Nanobody substitutions against an ABM domain-containing protein from Streptomyces

The target is an ABM domain-containing protein from Streptomyces: MIARSWKVWTTVELAEQVAPYLERTGVGRARDTAGNQGAILMRRPAADGTVEFWLLTFWESEEAIRAFAGDDVGRAVLYPEDEAHFTRAAAEVDHFAVVTEG

The starting nanobody, numbered sequentially along its chain, is: QVQLVESGGGSVQAGGSLRLSCAASGSLSRISVLGWFRQAPGKEREGVAALFTRSGNTYYANSVKGRFTVSLDNAKNTVYLQMNSLKPEDTALYYCAAREEFDRNWENPEIYDYWGQGTQVTVSA

Predicted structure:
Amino acid sequence: MIARSWKVWTTVELAEQVAPYLERTGVGRARDTAGNQGAILMRRPAADGTVEFWLLTFWESEEAIRAFAGDDVGRAVLYPEDEAHFTRAAAEVDHFAVVTEG
Amino acid sequence: QVQLVESGGGSVQAGGSLRLSCAASGSLSRISVLGWFRQAPGKEREGVAALFTRSGNTYYANSVKGRFTVSLDNAKNTVYLQMNSLKPEDTALYYCAAREEFDRNWENPEIYDYWGQGTQVTVSA
Repeated sequence: MIARSWKVWTTVELAEQVAPYLERTGVGRARDTAGNQGAILMRRPAADGTVEFWLLTFWESEEAIRAFAGDDVGRAVLYPEDEAHFTRAAAEVDHFAVVTEG
Repeated sequence: QVQLVESGGGSVQAGGSLRLSCAASGSLSRISVLGWFRQAPGKEREGVAALFTRSGNTYYANSVKGRFTVSLDNAKNTVYLQMNSLKPEDTALYYCAAREEFDRNWENPEIYDYWGQGTQVTVSA
């Protein structure tokens, strides 16, 4: 199982709107892709006064990730509407082999 | 990696027009923000215009709104700045810049990952 890690930032004022937006886009589209094993969306205050959102998605294989993200699996899947929701978004995505689940 | 080379600068009288080009020698597919900056003698580098590649939206400094237009030709891998109704205060070294990660603070030169070497624009009274 592979974990795919991505981060975005927004203003405190927009944070309540961004959570359901990410649920529809990042979480929803990942969960609708064959081979997805789940998703976790988390948030915390950032040092610069913004709110950081962290999206972890879980996948059975790299092939499943390619079906979601395309051939450049290290690139974030971004949408035009992101501009209205985020102050900043990571372009690159980290991947981890899952060693243990609790 | 992206390398940027500006061209199209020159001298023109006030009221004239110029079109700057910024040719990219690498893929722009990973670029989220394309910006134009300028620096006049004795002044700080300032943001002029930006294009956000995912939305296609463009933004302009107040001093150039209605006169300048930024555009992208994906087929030619080239960013343009059309400058109309030029004024002497537009005289500056113009830079093209690119950023991989999305950041809506497009006017901040510190966010950009790649810079061209600049092209001189001189506007005579």

All structures and changes in binding described here come from computation, not measurement.

1. The first mutant is F52K. In the starting design, our initial reference, F52 of CDR2 lies against E83, a helical residue of the target. The substitution is predicted to weaken binding greatly. The mutant cannot be placed reliably on the target, so there are no new contacts to read. Lysine might seem a natural partner for glutamate, but the ring probably rests on the nonpolar stem of E83, and a flexible, charged chain would replace that surface poorly.

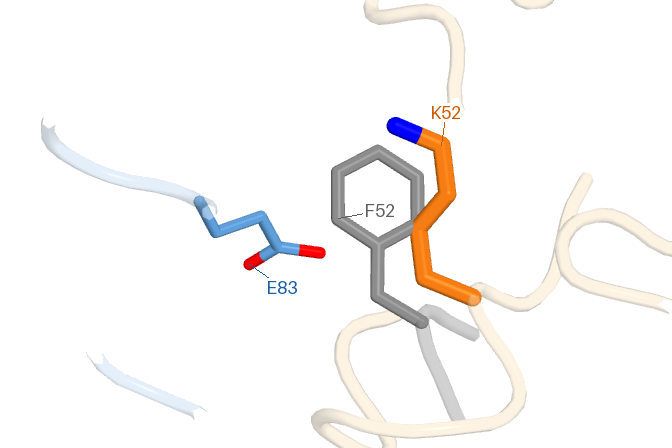
F52K beside target E83, with the old side chain in gray, the new one in orange and target residues in blue. Each close-up shows one of several predicted models, with close polar atoms joined by dashes; a bond that most other predictions lack is treated as absent in the text.

2. F52N replaces the same ring, next to target E83, with a small neutral amide. Binding is predicted to weaken, and again the docking is uncertain. Asparagine can donate hydrogen bonds, but it likely offers too little surface to stand in for phenylalanine.

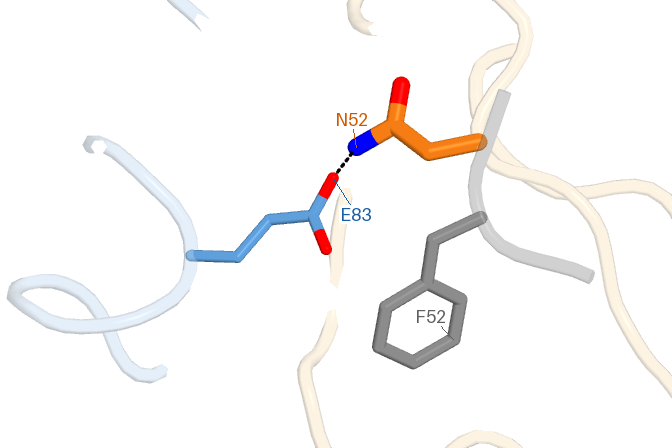
Close-up of F52N with target E83.

3. F52E puts an acid where the ring meets target E83. A large loss of binding is predicted, with no dependable model of the complex. Repulsion between carboxylates may contribute, but since lysine also fares badly, the simpler inference is that this position wants a nonpolar face and tolerates neither charge.

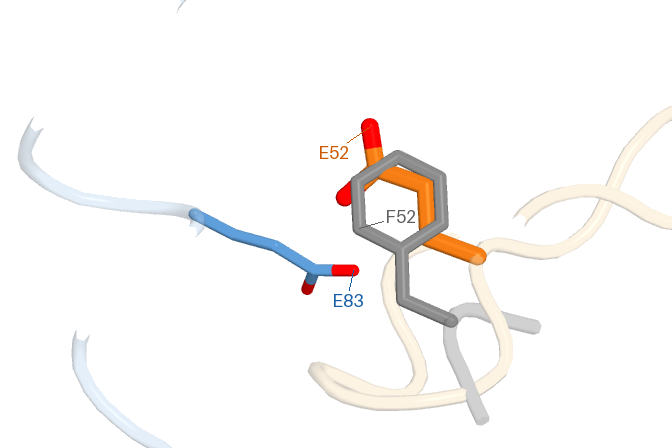
F52E and the target's E83.

4. R104K alters CDR3, where R104 rests on T87 in a target strand and shares a backbone-to-backbone hydrogen bond with it. Predicted binding is essentially unchanged. K104 keeps both interactions, contacts target E83 and hydrogen bonds to its backbone, while the binder's D103 settles against target R88. These additions bring no evident benefit, perhaps because the main-chain pairing is what counts here. We keep arginine.

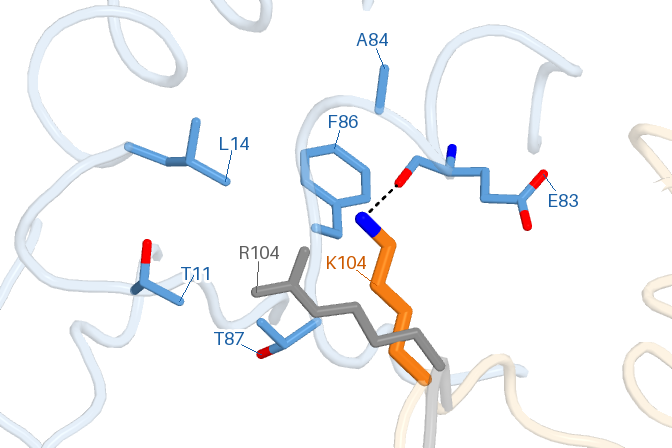
R104K among target residues including E83, F86 and T87.

5. S55V changes a CDR2 serine that sits against target P80 and hydrogen bonds to E83. This mutant is predicted to bind more weakly. Its position on the target is unresolved, so the explanation rests on chemistry: valine has no hydroxyl to offer the glutamate, and its branched side chain may crowd the proline.

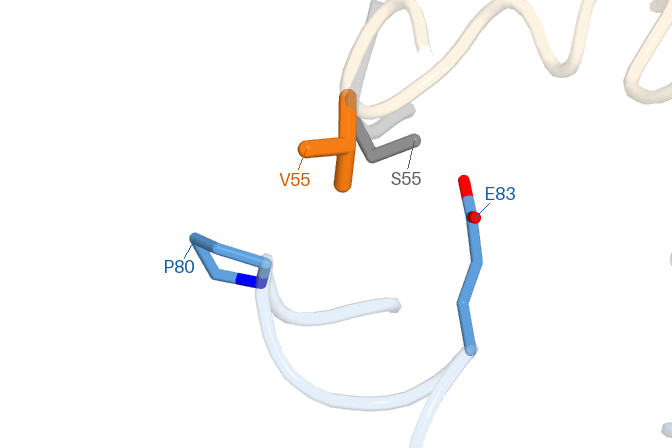
S55V shown with target P80 and E83.

6. R54V replaces a CDR2 arginine that contacts target L78 and lies close to the like charge of target R75. The substitution is predicted to strengthen binding greatly. V54 fits against L78, Y79 and P80, where a target loop runs into the helix, and the binder's F102 gains contact with target A89. Removing the repulsion and matching a hydrophobic patch probably both help, though this mutant cannot separate the two. R54V is carried forward as the new reference.

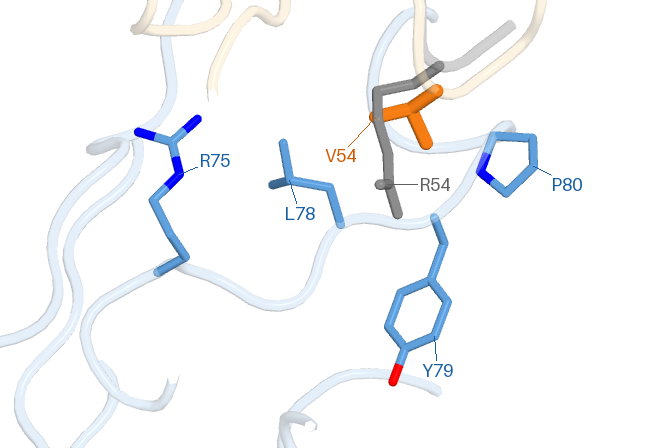
R54V beside R75, L78, Y79 and P80 of the target.

7. On this background, S55K puts a long, basic side chain in place of the serine that meets target P80 and E83. Binding is predicted to be much weaker, and no trustworthy arrangement of the two proteins emerges. Together with the valine result, this suggests that position 55 needs a small hydrogen-bonding group, and that a charge opposite to E83 cannot make up for a poor fit.

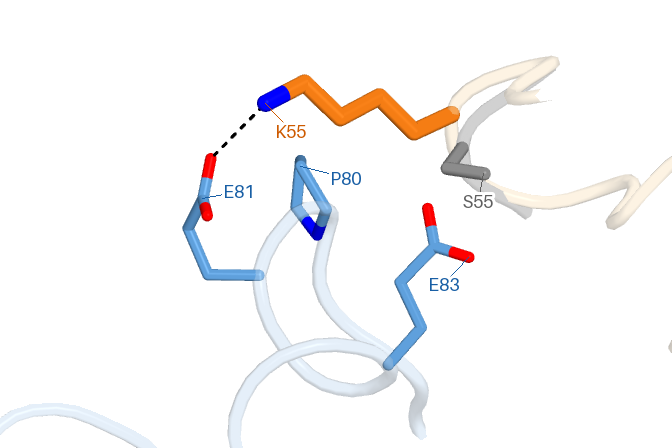
S55K with target P80, E81 and E83.

8. S32N enlarges a CDR1 residue that only grazes target R75 and L78. The prediction shows no appreciable change in binding. N32 brushes the same residues and also target A91, without engaging any of them firmly. The position seems to have room for a somewhat larger polar group but gains nothing from it, so serine stays.

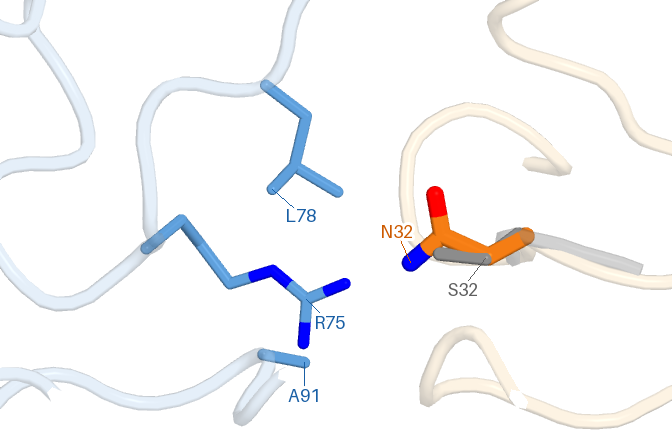
S32N near target R75, L78 and A91.

9. F52H exchanges the phenyl ring against target E83 for a smaller, polar aromatic ring. It is predicted to weaken binding. H52 still lies against E83 and now hydrogen bonds to it, and the binder's R30 is no longer close to the like charge of target R75. Both changes look favorable on paper, so the contacts do not explain the loss. Phenylalanine's broader hydrophobic face may simply be worth more than the new bond.

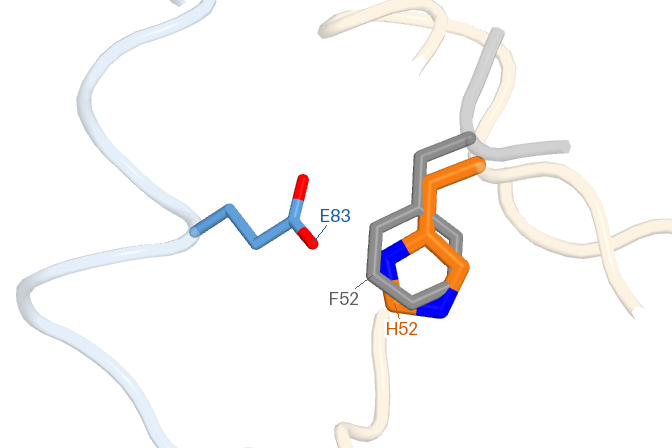
Close-up of F52H and target E83.

10. N57E replaces a CDR2 asparagine that rests against target E83 and hydrogen bonds to it. Weaker binding is predicted. E57 is left with only a glancing contact to E83, and the binder's F102 loses its contact with target A89. The substitution turns a hydrogen-bond donor into a like-charged neighbor of the glutamate, which probably accounts for the poorer fit.

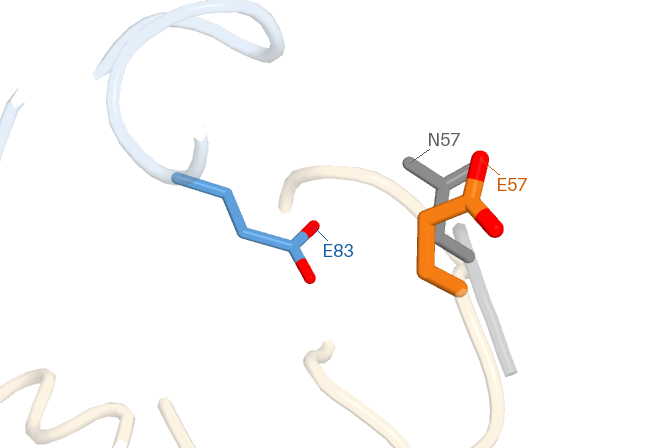
N57E alongside the target's E83.

11. F102Y adds a hydroxyl to a CDR3 ring that contacts target E83 and the stretch from F86 to A89, while its main chain hydrogen bonds to that of A89. Binding is predicted to stay about the same. Y102 preserves all of this and adds a hydrogen bond to the backbone of target F86, although the binder's N57 no longer lies snugly against E83. The ring apparently does the useful work, and the hydroxyl is merely tolerated. The reference keeps F102.

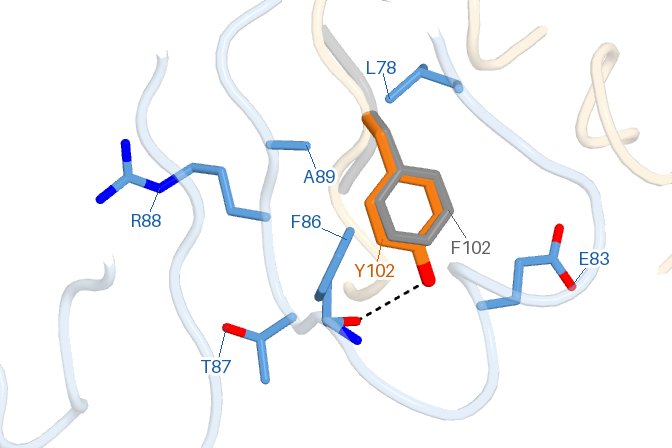
F102Y among target L78, E83 and F86 through A89.

12. D103W places a large aromatic side chain at a CDR3 position that only skims target T87 and R88. This is predicted to weaken binding. W103 does lie against R88, so the added contact gives no clue to the decline. Aspartate may offer a useful charge near that arginine, or the indole may disturb the loop's conformation.

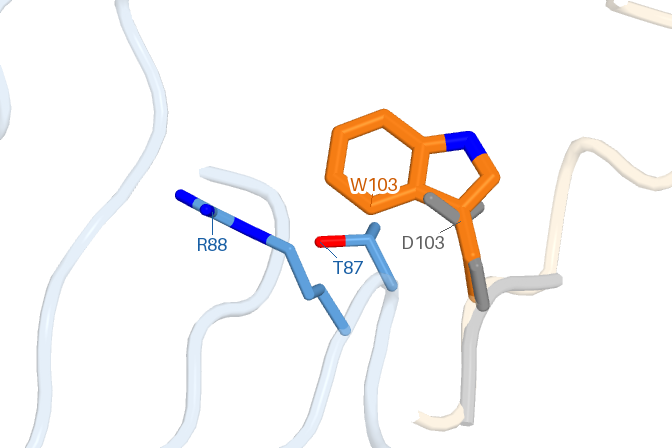
D103W next to target T87 and R88.

13. V54P substitutes proline for the valine nestled against target L78, Y79 and P80. The mutant is predicted to bind less well than the reference. P54 reaches L78 but loses Y79 and P80. Its ring folds back onto the backbone and restricts the loop, which likely keeps it from covering the patch as valine does.

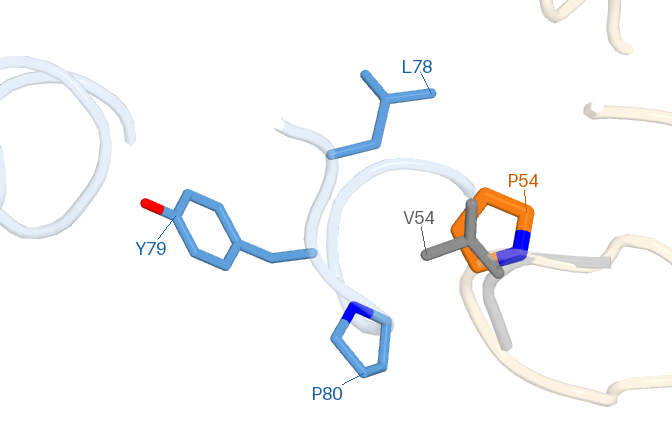
V54P with L78, Y79 and P80 of the target.

14. R104L removes the charge from a residue that, in the current reference, hydrogen bonds to the backbone of target E83 and F86 as well as touching and pairing with T87. Little or no change in binding is predicted. L104 gives up the bonds to E83 and F86 but keeps the T87 contact and main-chain bond, and the binder's D103 gains contact with target R88. Arginine, lysine and leucine all share the T87 interactions, which suggests that these matter more than the tip of the side chain. R104 is retained.

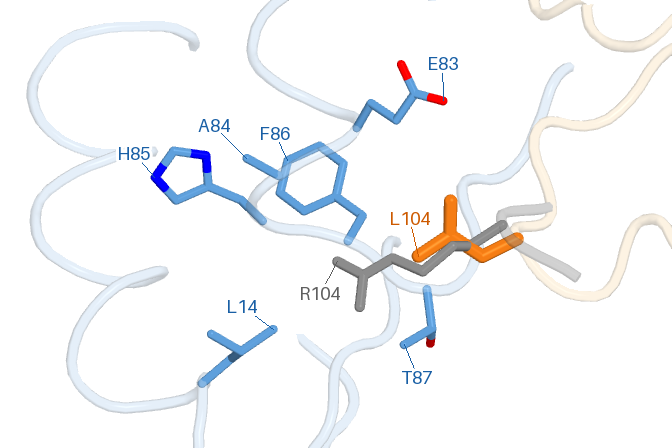
R104L near target residues including E83, A84, F86 and T87.

15. V54L lengthens the hydrophobic side chain facing target L78, Y79 and P80. Here the prediction is for weaker binding. L54 touches the same residues, but the binder's F102 loses its contact with target A89. The extra length may hold the nanobody slightly away and unsettle CDR3. Taken with proline, this implies that shape matters at position 54 along with hydrophobicity.

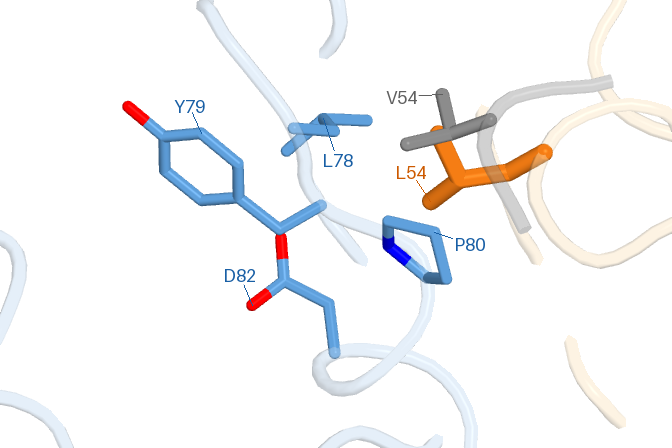
V54L beside target L78, Y79, P80 and D82.

16. F52Q tries a longer neutral amide in place of the ring against target E83. Binding is predicted to weaken, even though Q52 keeps that contact. Lysine, asparagine, glutamate, histidine and glutamine all fall short of phenylalanine, with the charged pair costing most. Reaching E83 is evidently not enough, and the likely requirement is a broad nonpolar side chain.

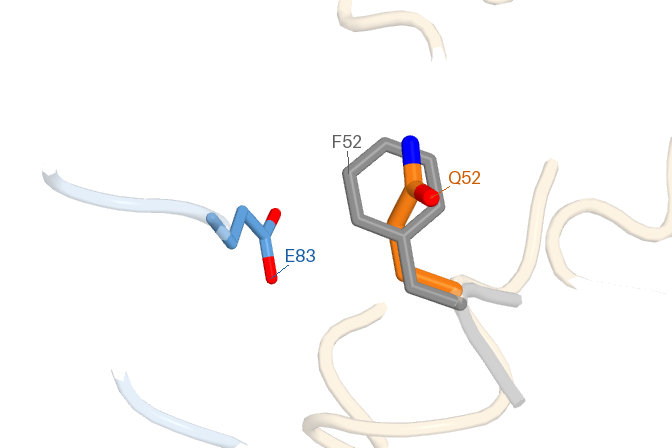
Close-up of F52Q with the target's E83.

17. F102K puts lysine in place of the ring that spans target E83 and F86 through A89. The substitution is predicted to weaken binding severely, and the mutant has no reliable docked structure. Since tyrosine is accepted here, the aromatic ring is probably the essential feature. Lysine would fill the space poorly and bring a positive charge into a partly buried site near target R88.

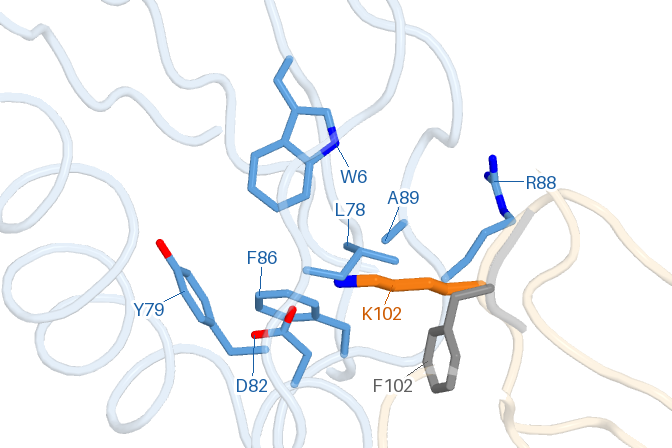
F102K laid onto the reference's pose, with target residues including L78, Y79, F86, R88 and A89.

18. R99A trims a CDR3 arginine that makes only marginal contact with target R88. Binding is predicted to strengthen. A99 has no persistent contact with the target, but the binder's S32 now hydrogen bonds to target R75. The benefit is probably indirect: removing a bulky positive group near R88 may ease repulsion and let the neighboring loops settle. R99A is carried forward.

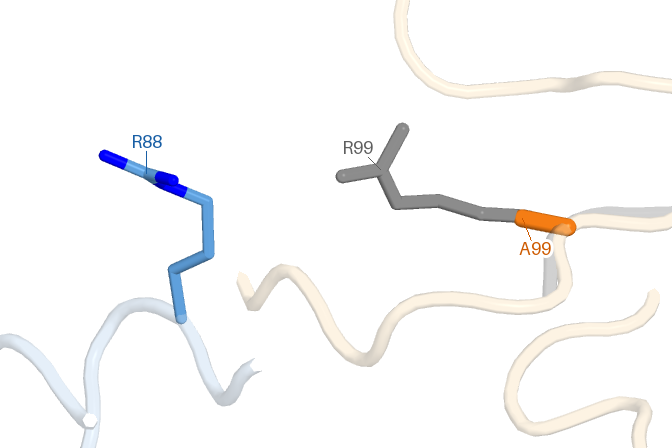
R99A and the target's R88.

The best design is R54V+R99A, which is predicted to bind much more strongly than the starting nanobody, with moderate confidence in the modelled interface: QVQLVESGGGSVQAGGSLRLSCAASGSLSRISVLGWFRQAPGKEREGVAALFTVSGNTYYANSVKGRFTVSLDNAKNTVYLQMNSLKPEDTALYYCAAAEEFDRNWENPEIYDYWGQGTQVTVSA

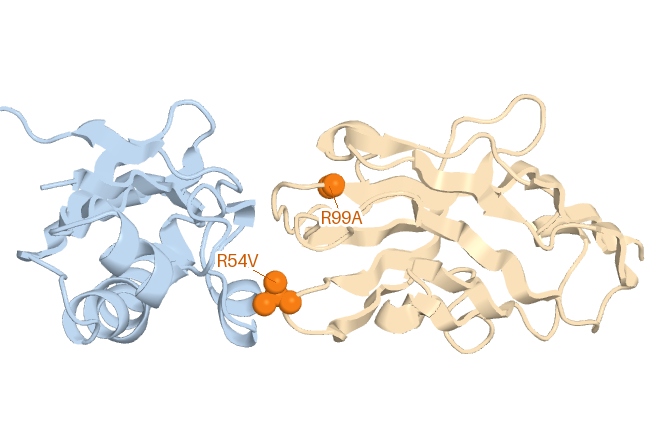
The whole final complex, with the target in pale blue, the binder in pale orange and the side chains at R54V and R99A as orange spheres.

The predictions favor a binder that surrounds target E83 with neutral side chains of the right shape. In CDR2, that means a nonpolar ring at F52 and compact hydrogen-bonding groups at S55 and N57. The binder's Y59 also bonds to E83, but was not varied. Beside them, the target's L78, Y79 and P80 are best matched by valine at position 54, with leucine and proline both less suitable.

In CDR3, the predictions favor an aromatic residue at 102, either phenylalanine or tyrosine, and the main-chain bonds from positions 102 and 104 to target A89 and T87. The side chain at 104 is fairly permissive, and alanine is preferred to arginine at 99. The final model also has salt bridges from the binder's R30 to target D72 and from its E101 to target R88, though their importance is untested.

The predictions argue against polar or charged replacements for F52, larger residues at 55, an acid at 57, lysine at 102 and tryptophan at 103. Above all, they favor keeping arginine out of positions 54 and 99, where it approaches the target's own R75 and R88.